Scientist: Which surface does the binder cover on this copper homeostasis protein from Gallibacterium?

Target: MKKLNYLFALLAAGTLIGCQQTTTATDNHAAVVGQYQGTLPCADCEGIKTSLSLNEDKSFNLTSEYLGKKDATFTENGIYTIANQVITLNTPASGEKSYYKITPKGLAVSDEQGTINSGENAADYILQKQ

Starting binder, an 85-residue minibinder: VRRSRRYRRLLRRFRRLRRRFRKLKKFDPFMFFLAYTKLKKYGYDENKSAEENFEIMFDNYGSKMSDEQAYKYIRFMYLVELYLQ

Co-folded model of the target and the binder:
């Protein structure tokens, strides 16, 4: 039966592509270098104006301004890594980690596994590349 | 456990936030999920008082961070408390 033979051939081709894509993910570092901005939700303020720089040397700079609060601008610096389309920001002073999923729309605030907001407010959690 | 001037200053800020806010201005379950997950990693226990949890988080995490980062985590703890109430 000709249809069954073609279906098996398509499935075999798909599995090979999956194995090779692991190597391609290693090159995503250059693609994420740049500056990102957004205003993130704030439970007790008007928003968090956020600027993230991902540098070529794998350092990051993060600035957070809590809008509607007096003297509420904060900075963080450290080293970032990338795995499984998730950027991890490491702040050496405390060992703190923050996570952003790489998406077509920008960097989405996420958990360690890349879980993002998928509801009606999803766009509010995106830092757009400048 | 010995308590520094820095610990007492941050605790006063935490207590002030708890007294001033009884409702969230903007609520998003995803915001809670992120804050709660991080706090549980560092020993947050919803069966303990807010001040007991402040002590645990300071000892495990906040004692070595900058004031800027500590203020961020004070807000995480206050956000989680409001959601669980």
């Amino acid at each position: 039966m000709k249809k069954l033979n073609y279906l098996f051939a398509l499935l075999a081709a798909g599995t090979l592509i999956g194995c090779q894509q692991t190597t391609t993910a290693t090159d995503n570092h250059a693609a994420v270098v740049g500056q990102y901005q957004g205003t993130l939700p704030c439970a007790d303020c008007e928003g968090i104006k956020t600027s993230l720089s991902l540098n070529e040397d794998k350092s990051f700079n993060l600035t957070s301004e809590y809008l509607g609060k007096k003297d509420a601008t904060f900075t963080e610096n450290g080293i970032y890594t990338i795995a499984n389309q998730v950027i991890t920001l490491n702040t050496p002073a405390s060992g703190e980690k923050s996570y952003y999923k790489i998406t077509p729309k920008g960097l989405a605030v996420s958990d360690e596994q890349g879980t993002i907001n998928s509801g009606e407010n999803a766009a509010d959690y995106i830092l757009q590349k400048q | 456990v010995r308590r520094s001037r820095r610990y007492r200053r941050l605790l006063r800020r935490f207590r002030r936030l708890r007294r001033r806010f009884r409702k969230l201005k903007k609520f998003d379950p995803f915001m809670f999920f992120l804050a709660y997950t991080k706090l549980k990693k560092y020993g947050y226990d919803e069966n303990k008082s807010a001040e007991e949890n402040f002590e645990i988080m300071f000892d495990n995490y906040g004692s070595k961070m900058s004031d800027e980062q500590a203020y961020k985590y004070i807000r995480f703890m206050y956000l989680v408390e409001l959601y669980l109430q």

Colleague: It covers strands and loops bearing the target's acidic D44, E76, E96 and D111, along with aromatic F74 and, in a helix, Y125. Every structure and binding outcome here is computed from a model, not measured.

Scientist: Take the binder mutations F21S, L24T and D28G. Loop residue F21 grazes target K69, L24 in helix 2 grazes target A43, and loop residue D28 hydrogen-bonds to and packs against target Y125.

Colleague: Predicted affinity decreases sharply, and the model cannot place the binder reliably. Glycine cannot make D28's side-chain contacts, a plausible cause, though the other mutations may contribute.

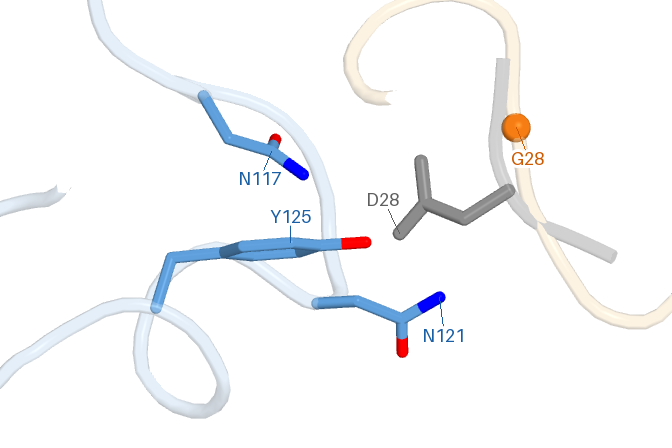
D28G near target N117, N121 and Y125, with the old side chain gray, the new one orange and target residues blue. In every panel, a dashed line is a polar contact in that particular model; the text goes by what most predictions agree on, which may be fewer bonds.

Scientist: What about D28M with L34H? In helix 3, L34 rests against target D111.

Colleague: This mutant is far less likely to bind, by the model, and has no dependable pose. Methionine lacks aspartate's hydrogen-bonding carboxylate, but histidine's effect cannot be separated out.

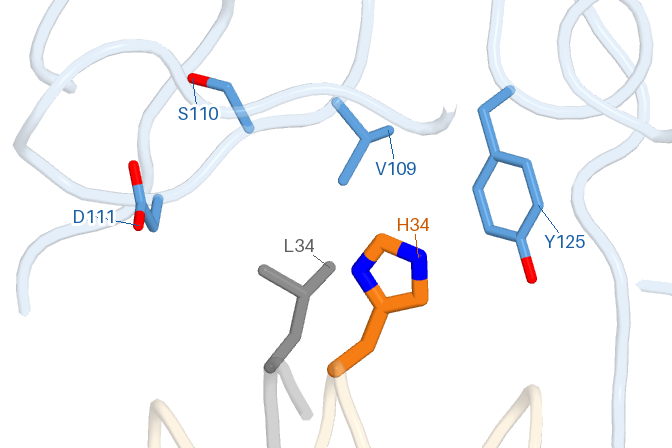
L34H overlaid on the earlier design's pose, near target V109, S110, D111 and Y125.

Scientist: And L24Y, D28Q and F30M? F30, in helix 3, lies against target V109, I116, N117 and Y125.

Colleague: They are predicted to be very damaging, leaving the placement uncertain. Perhaps that patch needs both the short acid and the flat ring.

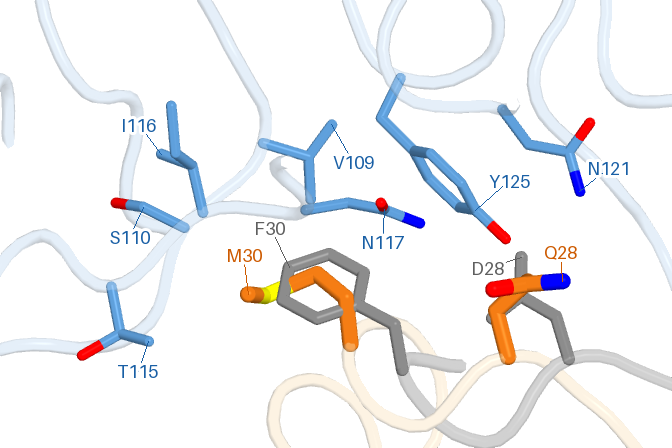
F30M and D28Q near target V109, I116, N117 and Y125.

Scientist: Suppose L24Y comes with K38T and R75K. K38, in helix 3, forms a salt bridge with target E96 and bonds to K97's backbone. R75, in helix 5, pairs with target D44 and packs against Y66.

Colleague: The combination is predicted to be tolerated, with no real gain, so the running best stays. The pose shifts, Y24 skims the target and T38 loses contact. K75 keeps the D44 bridge, which may cushion the change, though it sits near the like-charged target K69.

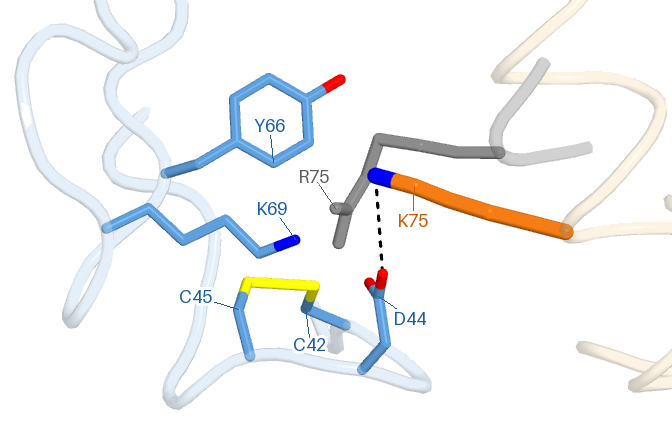
R75K near target D44, Y66 and K69.

Scientist: How do D28W, F30V and F33K fare? F33, in helix 3, leans on target D111.

Colleague: This is expected to be a much weaker binder, with no trustworthy pose. Enlarging residue 28 while shrinking residue 30 may spoil the fit around target Y125.

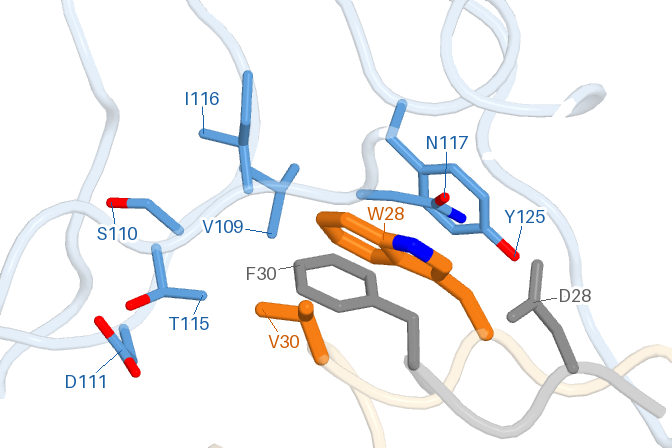
F30V and D28W near target V109, I116, N117 and Y125.

Scientist: Consider Y42F, E68Q and Y73F. Y42, in helix 3, makes no lasting contact. In helix 5, E68 touches target F74 and bonds to T75's backbone, while Y73 packs against and hydrogen-bonds to target E96.

Colleague: Predicted affinity increases, making this the running best. Both phenylalanines pack against target E96, and Q68 retains only the F74 contact. Binder K38 adds a bond to target S98, and binder M31 moves from the target's P41–A43 loop to Y125. Added packing and less negative charge on an acidic surface may both help.

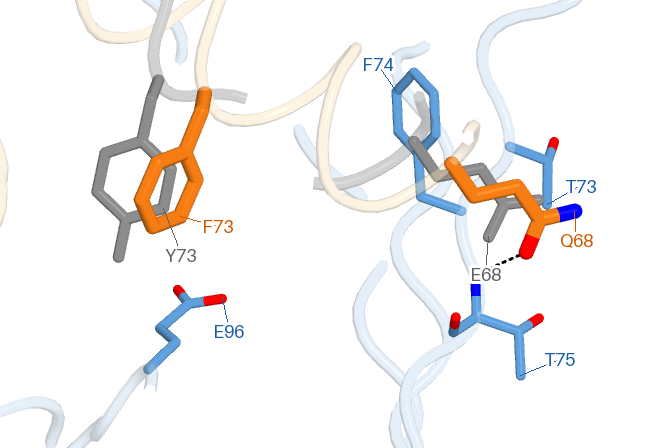
E68Q and Y73F near target F74, T75 and E96.

Scientist: From there, what of L17P, F33K and D59E? Loop residue L17 and helix 4's D59 have no persistent contacts, and F33 is the ring against target D111.

Colleague: These are predicted to be advantageous, and all carry forward. K33 forms a salt bridge with target D111, while P17 and E59 stay off the target. Charge pairing is a likely reason, but the pose also shifts, bringing binder R13 onto target F74 and breaking binder K72's bridge to E76.

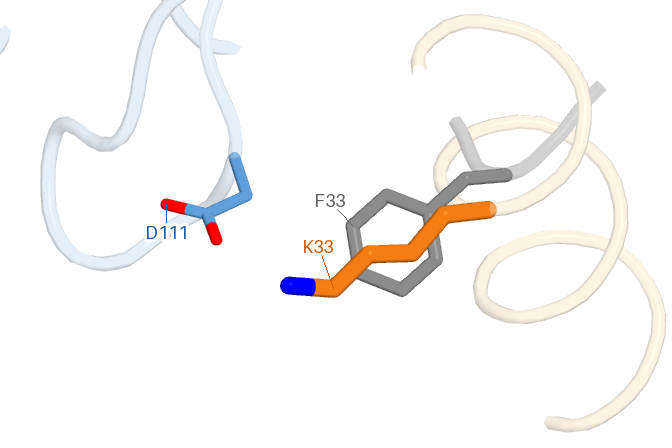
F33K beside target D111.

Scientist: Then K33E with K38L? These lysines pair with target D111 and E96 respectively, and K38 also bonds to K97 and S98.

Colleague: Predicted affinity decreases. E33 loses contact and L38 only brushes target E96. Since K38T was tolerated in another combination, putting an acid near D111 may be the costlier change.

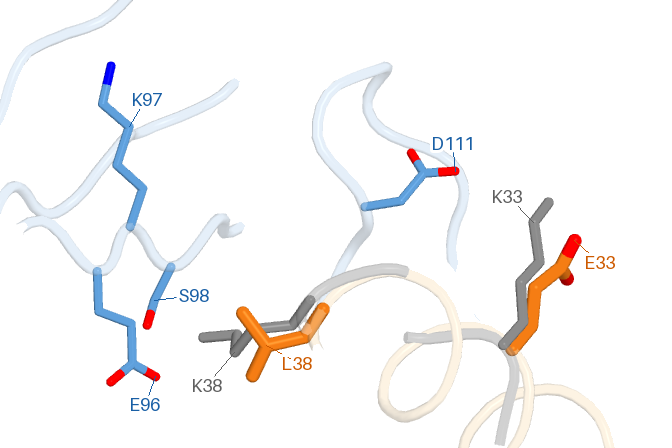
K38L and K33E near target E96, K97, S98 and D111.

Scientist: What happens with I74L and F76M? Both are helix 5 positions without steady target contact.

Colleague: The mutant is more likely to bind, by the model, and becomes the running best. Neither new residue engages the target, so any effect seems indirect. Binder M65 reaches target S94, Q68 bonds to T75's backbone and K72 regains E76, though some other contacts lapse.

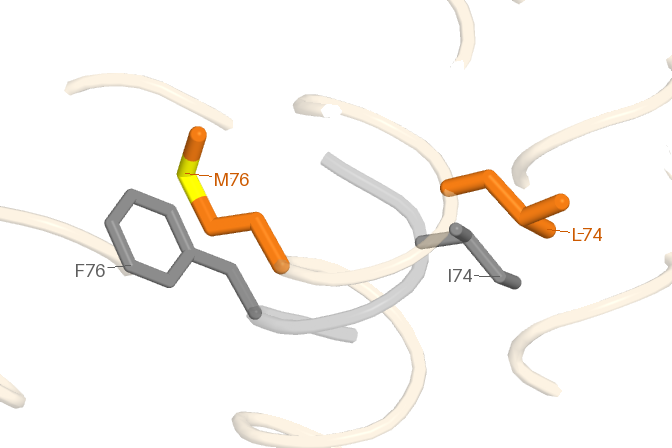
I74L and F76M, with no target residue close enough to draw.

Scientist: How about K64Q, Q69D and A70V? Loop residue K64 packs against target A93 and S94, with a backbone bond to S94. In helix 5, Q69 hydrogen-bonds to target S94 and E96, while A70 makes no contact.

Colleague: A much weaker binder is expected. Q64 hardly reaches the target, V70 remains apart, and D69 sits near target E96, probably trading hydrogen bonds for repulsion.

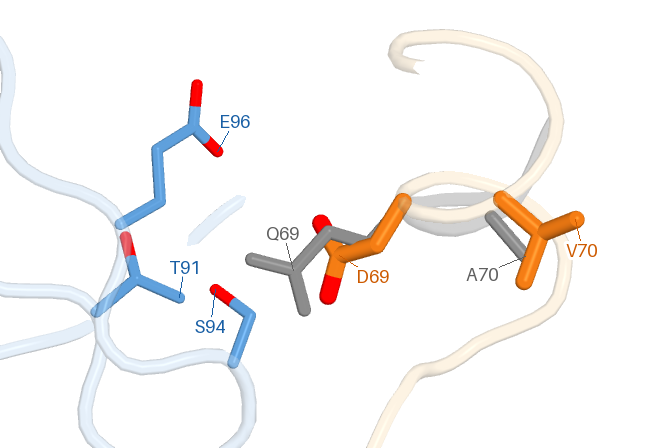
Q69D and A70V near target T91, S94 and E96.

Scientist: And D28I, F30M and F42K? D28 now bonds to target N117 and Y125, F30 covers V109, I116 and N117, and F42 lies on E96.

Colleague: Predicted affinity decreases steeply. I28 merely grazes target Y125, M30 settles on S110 and I116, and K42 leaves E96 to brush S94. Lost hydrogen bonds and ring packing could both matter; a lysine near an acid does not guarantee a bridge.

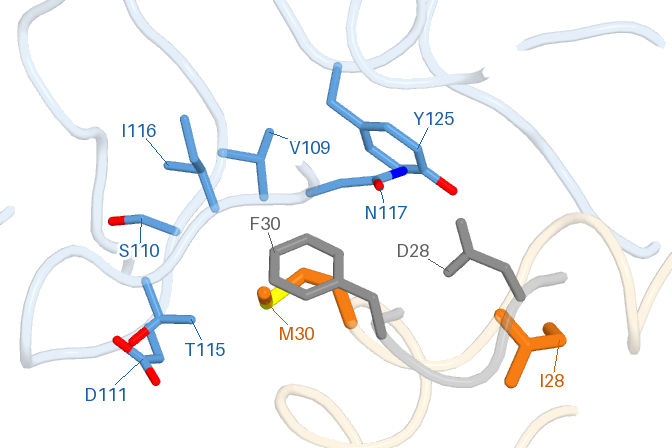
F30M and D28I near target S110, I116, N117 and Y125.

Scientist: Take K64M, F73K and R75Y. K64 holds target A93 and S94, F73 rests on E96, and R75 bridges to D44.

Colleague: The model makes binding far less likely. K73 does pair with target E96, and Y75 hydrogen-bonds to D44 while packing against Y66 and K69. Those gains apparently cannot offset losing the D44 bridge, the hold at position 64 and binder Q69's hydrogen bonds.

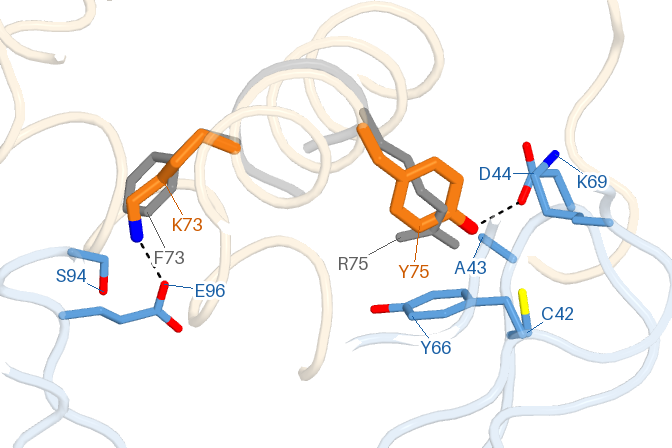
R75Y and F73K near target D44, Y66, K69 and E96.

Scientist: What about R15L, F73I and L79M? Loop residue R15 has no stable contact, F73 touches target E96, and helix 5's L79 packs against target A43 and D44.

Colleague: Together they are predicted to be severely damaging. L15 stays away and M79 keeps leucine's partners, but I73 loses target E96 and binder Q69's bonds vanish again. The ring at 73 may support that region.

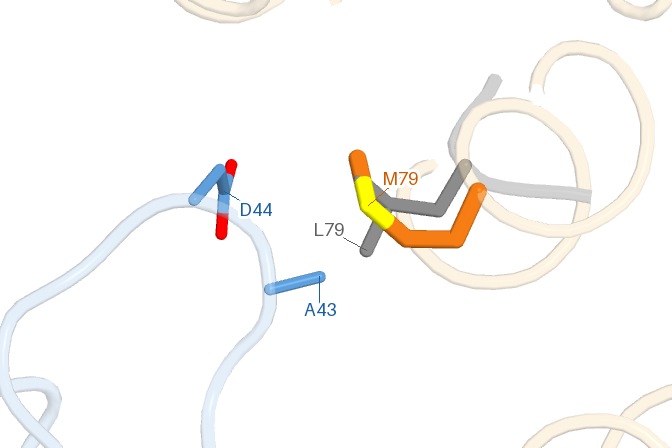
L79M beside target A43 and D44.

Scientist: Does pairing F32A, in helix 3, with A70V matter? Neither original residue consistently touches the target.

Colleague: It is expected to give a weaker binder. The replacements make no contact either, yet binder F27 loses target A43, K64 loses A93 and Q68 loses T75. Altered packing within the binder is one possible explanation.

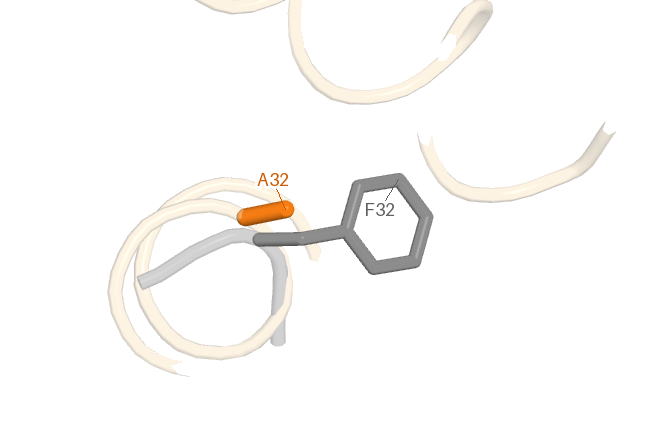
F32A, with no target residue near enough to show.

Scientist: And L24V with Q69D? L24 just reaches target A43, and Q69 bonds to target S94 and E96.

Colleague: There is a large decrease in predicted affinity. V24 loses contact, and D69 lies near target E76 and E96. Both Q69D mutants fare badly, which points to charge repulsion without isolating it.

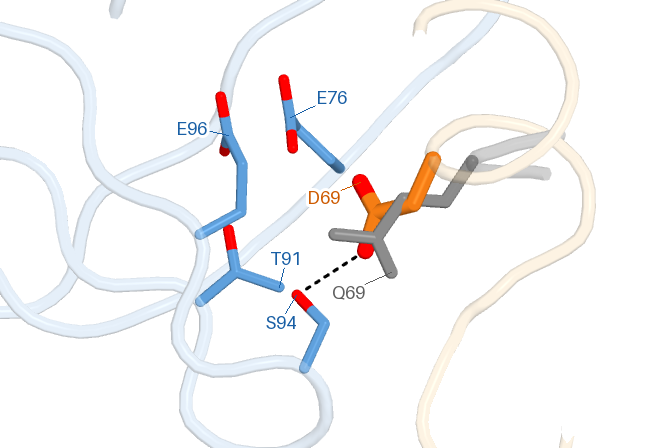
Q69D near target E76, S94 and E96.

Scientist: What of L34Y, K41N and R75H? L34 packs against target S110 and D111, helix 3's K41 pairs with target E112, and R75 pairs with D44.

Colleague: This mutant is expected to bind far more weakly. Y34 moves onto target V109 and S110, N41 loses contact, and H75 keeps only a hydrogen bond to D44. Giving up those salt bridges is a probable cost.

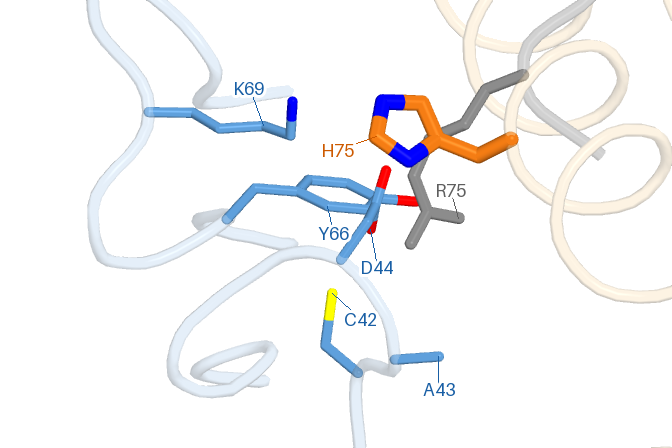
R75H near target D44, Y66 and K69.

Scientist: Which design is best overall?

Colleague: The I74L and F76M mutant, which also carries L17P, F33K, Y42F, D59E, E68Q and Y73F. It is expected to be a far stronger binder than the start, and its modelled interface is confident.

Final binder: VRRSRRYRRLLRRFRRPRRRFRKLKKFDPFMFKLAYTKLKKFGYDENKSAEENFEIMFENYGSKMSDQQAYKFLRMMYLVELYLQ

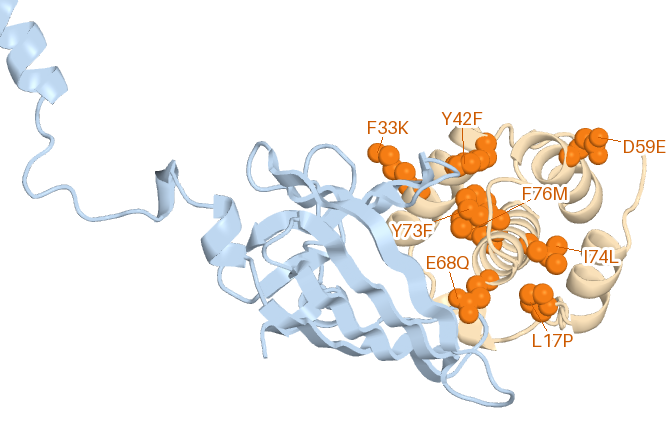
The final complex, with the target pale blue, the binder pale orange and side chains that differ from the start as orange spheres.

Scientist: So what does this target want from a binder?

Colleague: The predictions favor positive side chains facing its acids: binder R75 at target D44, K72 at E76 and E96, K38 at E96, and K41 at E112. K38 looks less essential, and lysine may serve at 75. K33 arrives with a predicted gain, but its D111 bridge is not a steady feature of the final model.

They also favor binder D28 bonding to target N117 and Y125, F30 covering V109 and I116, and F42 and F73 packing against E96. Neutral Q69 and K64 hold the target's S94 region, while Q68 and Y71 lie on its F74.

The modelled results argue against replacing D28 or F30, putting acids at 33 or 69, or removing the ring at 73 or the positive charge at 75. Positions away from the interface also need care. Because the mutations always come in groups, each single-position preference remains an inference.